Student: What surface does this minibinder cover, and on which protein?

Tutor: It covers strands, neighbouring loops and a helical stretch of a 4Fe-4S Mo/W bis-MGD-type domain-containing protein from Clostridia. All structures and binding outcomes here are computed estimates, not measurements.

Student: The target sequence is: MTQTKQIICTVCPMGCSITVTGEEGKALECTGHSCPRGERYARSEYEAPVRLLTTVVKTKGHPDTPLLAARTDAAVPKELLFQCMELVKNLEVSAPVHQGDVLLENIAGTGRNLIASADYL

The 68-residue starting binder is: GKMEVLKLIVRVIKEMKRKGLRVTLEAVVLEAGKYLLKNSGMSTEEIEEMIGVVMYEYQDKIENLINQ

This is the structural model for those sequences.
Amino acid sequence: MTQTKQIICTVCPMGCSITVTGEEGKALECTGHSCPRGERYARSEYEAPVRLLTTVVKTKGHPDTPLLAARTDAAVPKELLFQCMELVKNLEVSAPVHQGDVLLENIAGTGRNLIASADYL
Amino acid sequence: GKMEVLKLIVRVIKEMKRKGLRVTLEAVVLEAGKYLLKNSGMSTEEIEEMIGVVMYEYQDKIENLINQ
């Protein structure tokens, strides 16, 4: 059974709306792209969507800085994002934290780390 | 709810672009979180969860707006 997804290309500022038609896990047809990079992006997004997790984590100890921006060091499977967010809910960081410090290792079994996007001193 | 947070994120993106600032997802979520702490009565845990839900549901739209 085929299905169709609308995928917004993020390869360049044009933001093409690409229509991908395919089967579960396999892209068959791709339209609406302006370039081969957009086609490759849309096919990959259809078949194995990944996302950088970008979120905030709780801090301890300083009322003026209760949140710290964090992200994974590489994209993780989109289907695991809520599992990653559950782990983040249990995380609270204490100063000092430097940009790039690992906050959670191997988040949700993805092989990717959650890292600080800024300093918390 | 989440629609208010989405609208806030969109406003933050538009304001940063108007000022000529570099817009990243990290900067946008942090600014939205700070605004919510000051203006919503939400706890940090509630803000963290709501940002997560909005990013999960609307990440593609948000990224598209950033990249315009």

How do they meet?

Tutor: The binder's second helix lies against target Thr54, Val56, Leu67 and Arg71, and its third reaches target Arg51, Lys58, Lys78 and Leu81. Each step alters the reference, the best binder so far.

Student: Binder Glu48 salt-bridges target Lys58 and touches Val56 and Val88, binder Ile51 touches target Val56, and binder Asn67 has no steady partner. Might the E48F, I51V, N67L variant be expected to bind more poorly?

Tutor: No; binding should be similar, so the start remains the reference. Phe48 meets target Val88 and Lys89, Val51 loses contact, and Leu67 of the binder reaches target Thr10. New packing may offset the lost salt bridge.

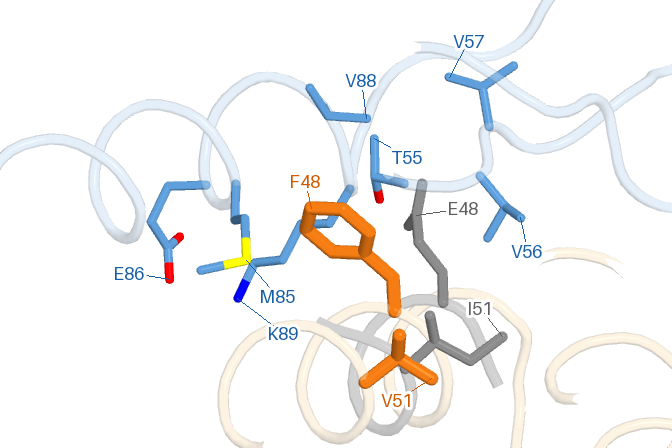
E48F and I51V near target Val56, Val88 and Lys89, with old side chains gray, new ones orange and target residues blue. In every panel, a dashed line is a polar contact in that particular model; the description keeps to bonds found in a majority of the models.

Student: Binder Leu30 rests on target Leu67, while binder Gln59 and Asn64 graze target Leu52 and Ile8. Do L30W, Q59D and N64S render the binder less effective?

Tutor: Yes, it is predicted to be less effective. No reliable pose emerges, so crowding by the bulky tryptophan is only a guess.

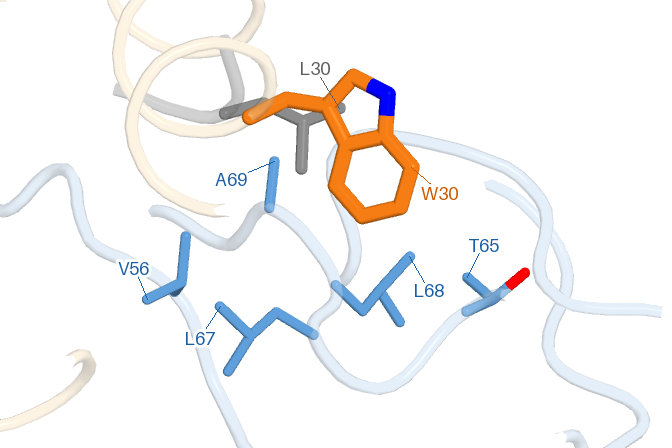
L30W beside target Val56, Leu67 and Ala69.

Student: Which direction does binding move with N67F alone, where the binder's asparagine makes no lasting contact?

Tutor: Nowhere; predicted binding stays flat. The phenylalanine finds no steady partner either, which probably explains it.

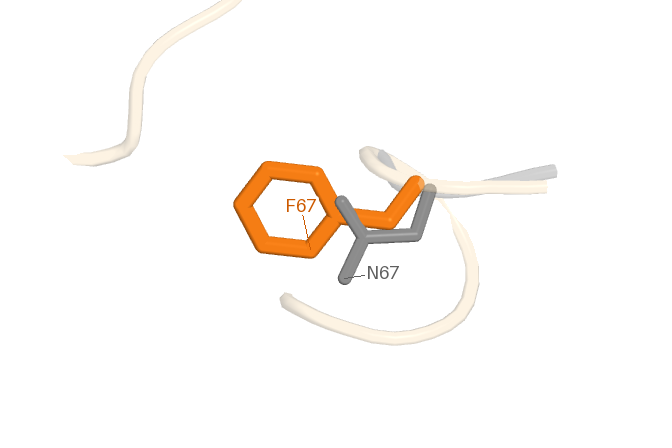
N67F, with the old binder laid onto the new pose and no target residue close enough to draw.

Student: Binder Leu30 touches target Leu67, binder Thr44 touches target Lys58 and Leu67, and binder Asp60 salt-bridges target Arg51 near the target's like-charged Glu45. Describe the change in predicted affinity from L30W, T44P and D60Q.

Tutor: Predicted affinity falls, and the pose is uncertain. Both tryptophan variants fare worse, but proline can disturb a helix and glutamine gives up a charge pair, so the blame cannot be assigned.

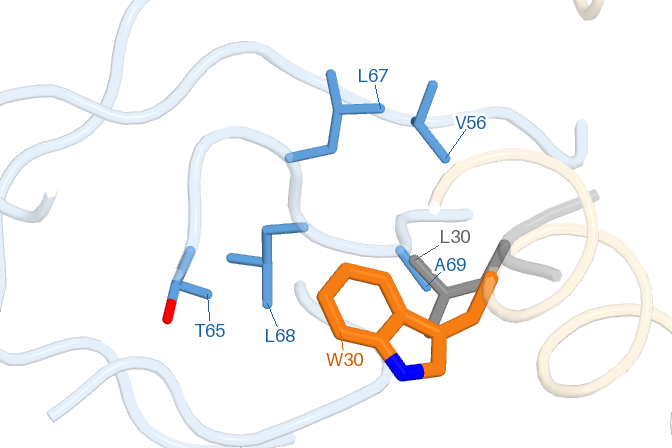
L30W near target Leu67, Leu68 and Ala69.

Student: Binder Leu37 touches target Pro66 and Leu67, binder Glu48 pairs with target Lys58, and the binder's terminal Gln68 lacks steady contact. Might L37I, E48Y and Q68F be expected to weaken binding?

Tutor: No; predicted binding is similar. Ile37 keeps both partners, Tyr48 hydrogen-bonds to the backbone of target Lys58, and Phe68 reaches target Cys12 and Pro13. These gains may merely balance the missing salt bridge.

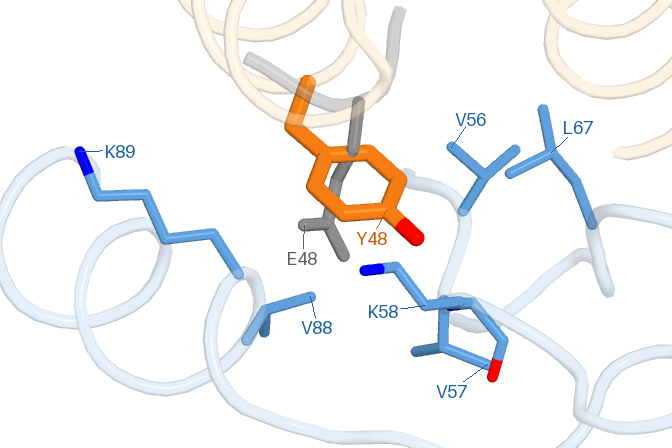
E48Y among target Val56, Val57, Lys58, Leu67 and Lys89.

Student: In the binder's second helix, Leu25 touches target Thr54, Val29 touches target Thr54 and Val56, and Gly33 grazes target Leu67. Do L25D, V29T and G33I make it less effective?

Tutor: Yes, far less effective in the prediction, with no dependable pose. Burying polar groups against the strand could be costly, as could bulk in place of glycine, but these effects are not separated.

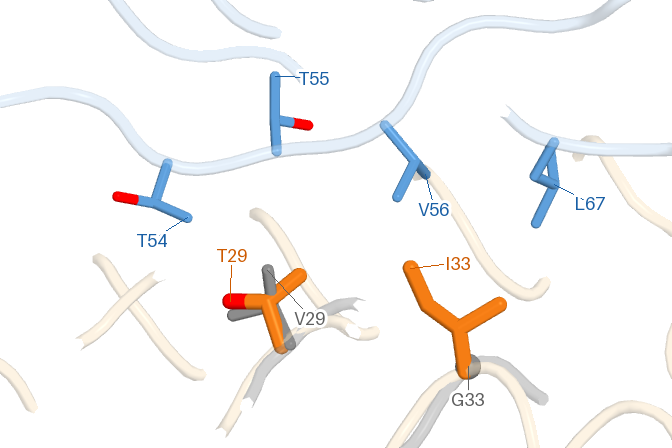
V29T and G33I opposite target Thr54, Val56 and Leu67.

Student: Binder Tyr56, in the third helix, leans on target Lys78 and Leu81. Which direction does binding move with Y56M?

Tutor: Upward, by a large predicted margin, and this becomes the reference. Met56 contacts target Leu81 and Phe82, while binder Leu30 shifts from target Leu67 to Leu68 and Ala69. A flexible, nonpolar chain may let this version of the binder settle better against the target's helix.

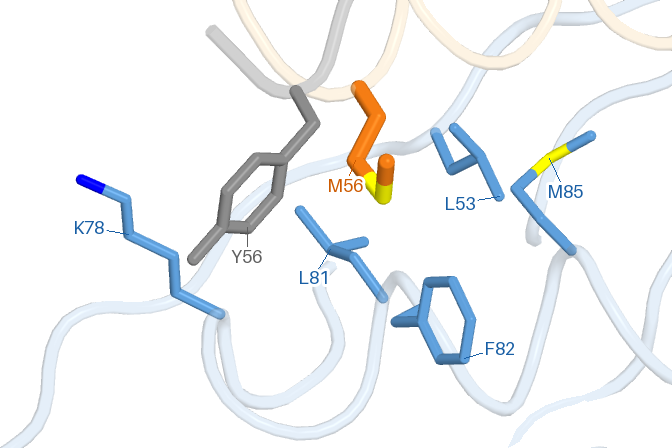
Y56M beside target Lys78, Leu81 and Phe82.

Student: Binder Gly52 just brushes target Thr55 and Met85. Describe the change in predicted affinity from G52K.

Tutor: Predicted affinity falls steeply. There is no trustworthy pose, but a long, charged side chain probably lacks room where the helix passes so close to the target.

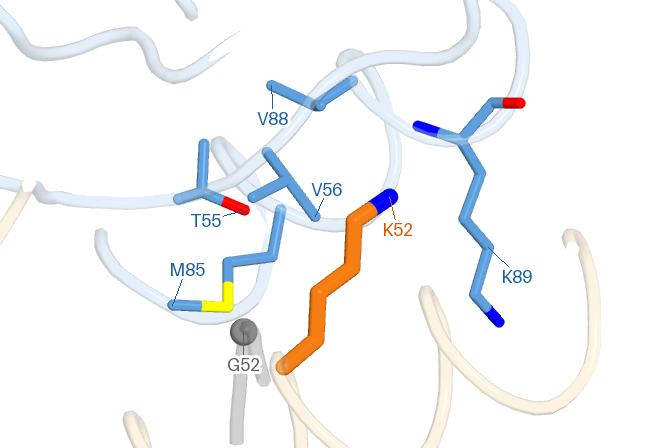
G52K near target Thr55, Met85 and Val88.

Student: In the reference, binder Glu49 salt-bridges target Lys89. Might the E49M variant be expected to bind more poorly?

Tutor: No; it should bind better, and E49M joins Y56M in the reference. Met49 lies against target Phe82 and Met85. Covering that hydrophobic patch seems to be worth more than the charge pair.

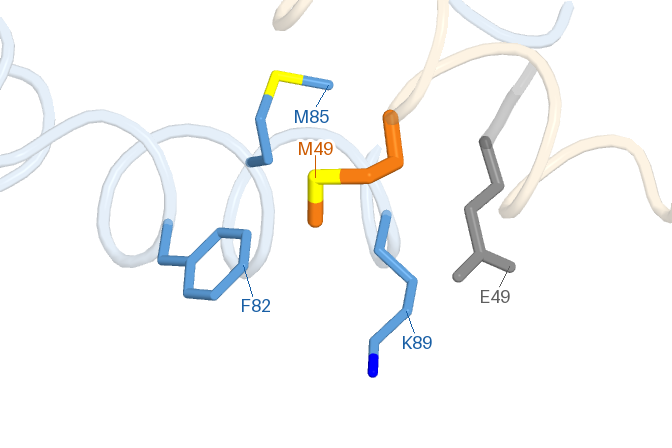
E49M with target Phe82, Met85 and Lys89.

Student: Binder Tyr58 has no steady hold on the target. Does Y58Q render the binder less effective?

Tutor: No; it is modelled as equally effective and is not kept. Glutamine also makes no lasting contact, suggesting that this position contributes little to the interface.

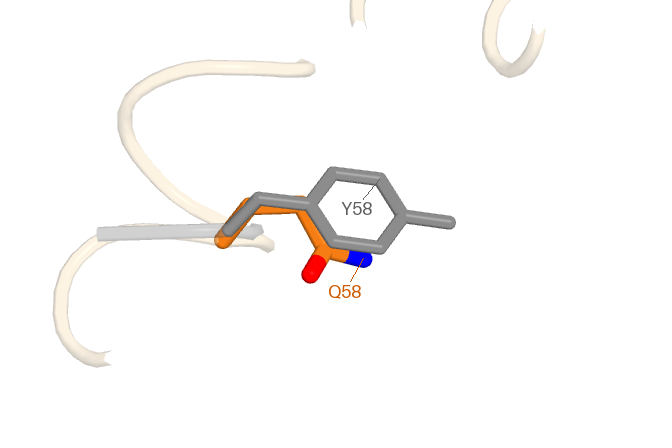
Y58Q, with no target residue near enough to draw.

Student: Binder Lys34, in the second helix, only skims target Leu67. Which way does binding move with K34I?

Tutor: Nowhere; the prediction stays flat. Isoleucine skims the same residue, so it probably buries too little surface to matter.

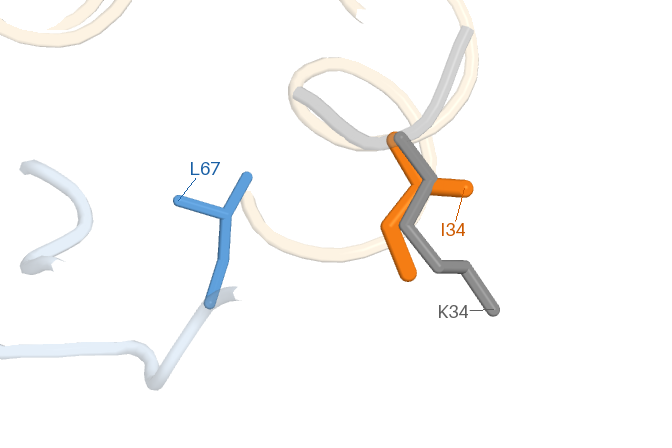
K34I near target Leu67.

Student: Binder Val29 touches target Thr54 and Val56, binder Thr44 touches target Lys58, and binder Met56 now meets target Arg51, Leu53, Lys78 and Leu81. How does predicted affinity change with V29A, T44K and M56Y?

Tutor: Predicted affinity rises, and all three enter the reference. Ala29 only grazes the strand, Lys44 stays against target Lys58, and Tyr56 packs broadly while hydrogen-bonding to the backbones of target Arg51, Val76 and Lys78. Binder Glu26 regains a salt bridge with target Arg71.

Student: But doesn't that undo the helpful Y56M?

Tutor: It does, in a different setting. Perhaps the smaller Ala29, with Met49 now present, lets the binder seat its tyrosine more deeply. None of the three substitutions can be credited alone.

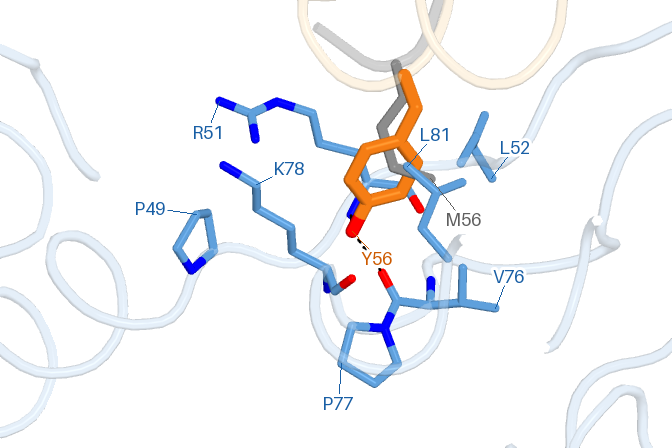
M56Y among target Arg51, Leu52, Val76, Lys78 and Leu81.

Student: Binder Leu30 sits against target Leu67. Might the L30E variant be expected to bind more poorly?

Tutor: Yes, poorer binding is expected. Glu30 makes only glancing contact with target Val56, Ala69 and Ala118, and binder Glu45 loses its salt bridge to target Lys58. A carboxylate probably suits this nonpolar patch badly.

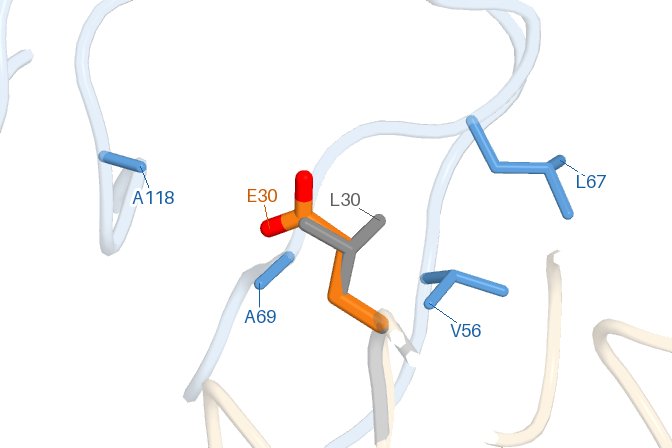
L30E near target Val56, Leu67, Ala69 and Ala118, with the old binder laid onto the new pose.

Student: Binder Glu48 touches target Val56 and Val88 and holds target Lys58 by a salt bridge and a hydrogen bond. Does E48Q make the binder less effective?

Tutor: No; it is predicted to be equally effective, and glutamate stays. Gln48 keeps a backbone hydrogen bond to target Thr55 and bonds to the backbone of target Val56, which may compensate for releasing Lys58.

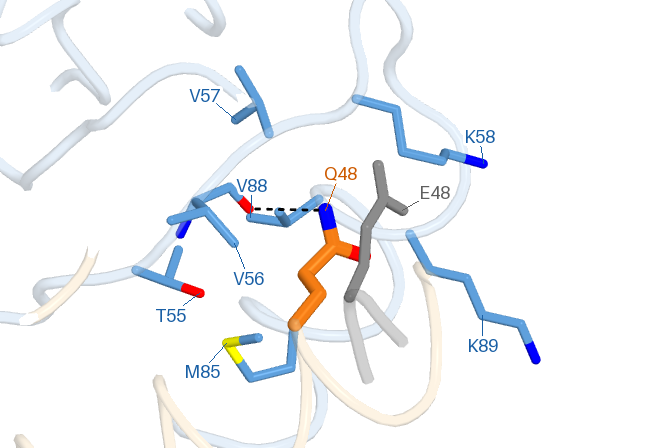
E48Q beside target Thr55, Val56, Lys58 and Val88.

Student: Binder Tyr56 hydrogen-bonds to target Arg51, Val76 and Lys78. Which direction does binding move with Y56F?

Tutor: Computed binding stays level, so tyrosine remains. Phe56 lacks those bonds but fills the same pocket, including target Leu52, Leu53 and Leu81. The ring's packing appears to matter more than the hydroxyl.

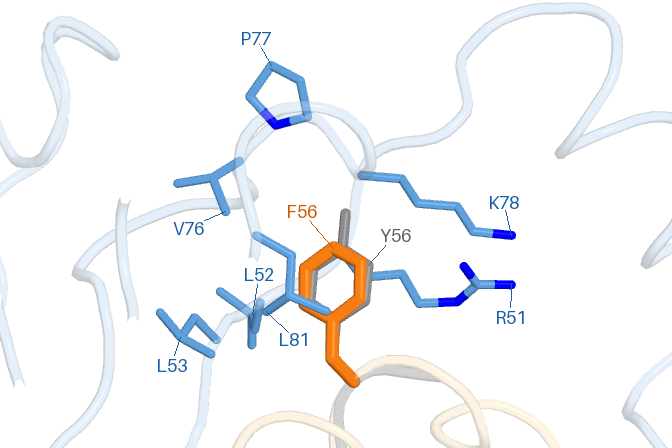
Y56F among target Arg51, Leu53, Val76 and Leu81, with the old binder laid onto the new pose.

Student: Binder Gly52 now makes a backbone hydrogen bond to target Thr55. Describe the change in predicted affinity from G52S.

Tutor: Predicted affinity holds steady, and the reference stands. Ser52 touches target Met85 and loses that bond. Unlike lysine earlier, serine is presumably small enough to fit.

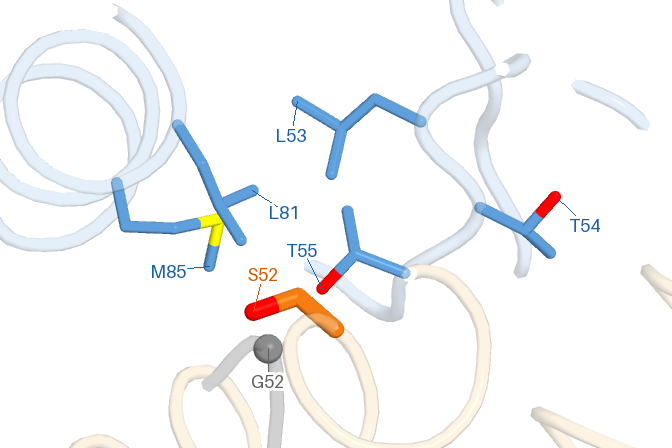
G52S near target Thr55, Leu81 and Met85.

Student: Binder Ala29 grazes target Thr54 through Val56, binder Met49 covers target Phe82 and Met85, and binder Ile51 touches target Thr55. Might A29L, M49H and I51H be expected to weaken binding?

Tutor: Yes, weaker binding is expected. Leu29 presses on target Thr54 and Thr55, His51 meets target Val56, and His49 only brushes target Lys89. Salt bridges from binder Glu26 and Glu45 also disappear. Uncovering the hydrophobic patch and adding bulk against the strand may both contribute.

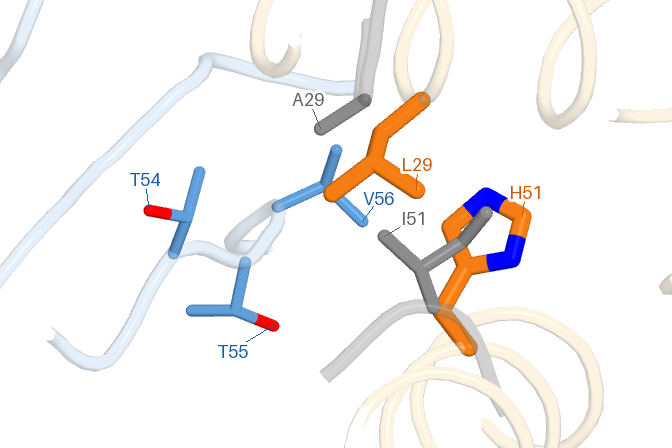
A29L and I51H opposite target Thr54, Thr55 and Val56.

Student: Which design is best overall?

Tutor: The one carrying V29A, T44K and E49M, with Tyr56 restored. It is predicted to bind far better than the start, and its modelled interface is confident. Its sequence is: GKMEVLKLIVRVIKEMKRKGLRVTLEAVALEAGKYLLKNSGMSKEEIEMMIGVVMYEYQDKIENLINQ

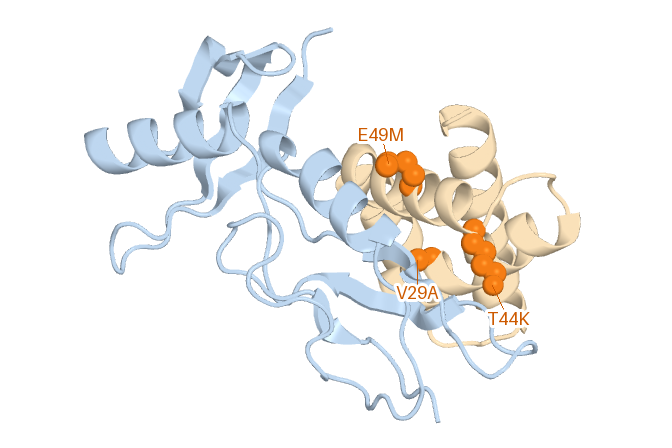
The final complex, target pale blue and binder pale orange, with side chains that differ from the start as orange spheres.

Student: So what does this target want from a binder?

Tutor: The predictions favor hydrophobic side chains at three binder positions: methionine at 49 over target Phe82 and Met85, leucine at 30 against target Leu67, and a large residue at 56 beside target Leu81. Tyrosine and phenylalanine serve about equally there in the final setting, whereas methionine beats tyrosine in the starting one.

They also favor a close approach to the strand around target Thr55, with glycine or serine at binder position 52 and possibly alanine at 29. Around this core, binder Glu26 pairs with target Arg71, binder Glu45 and Glu48 with target Lys58, and binder Asp60 with target Arg51, although neutral glutamine does as well at 48.

In the binder, they argue against lysine at 52 and glutamate at 30. With less certainty, since those substitutions come in groups, they also disfavor tryptophan at 30, histidine at 49 and polar residues at 25 and 29.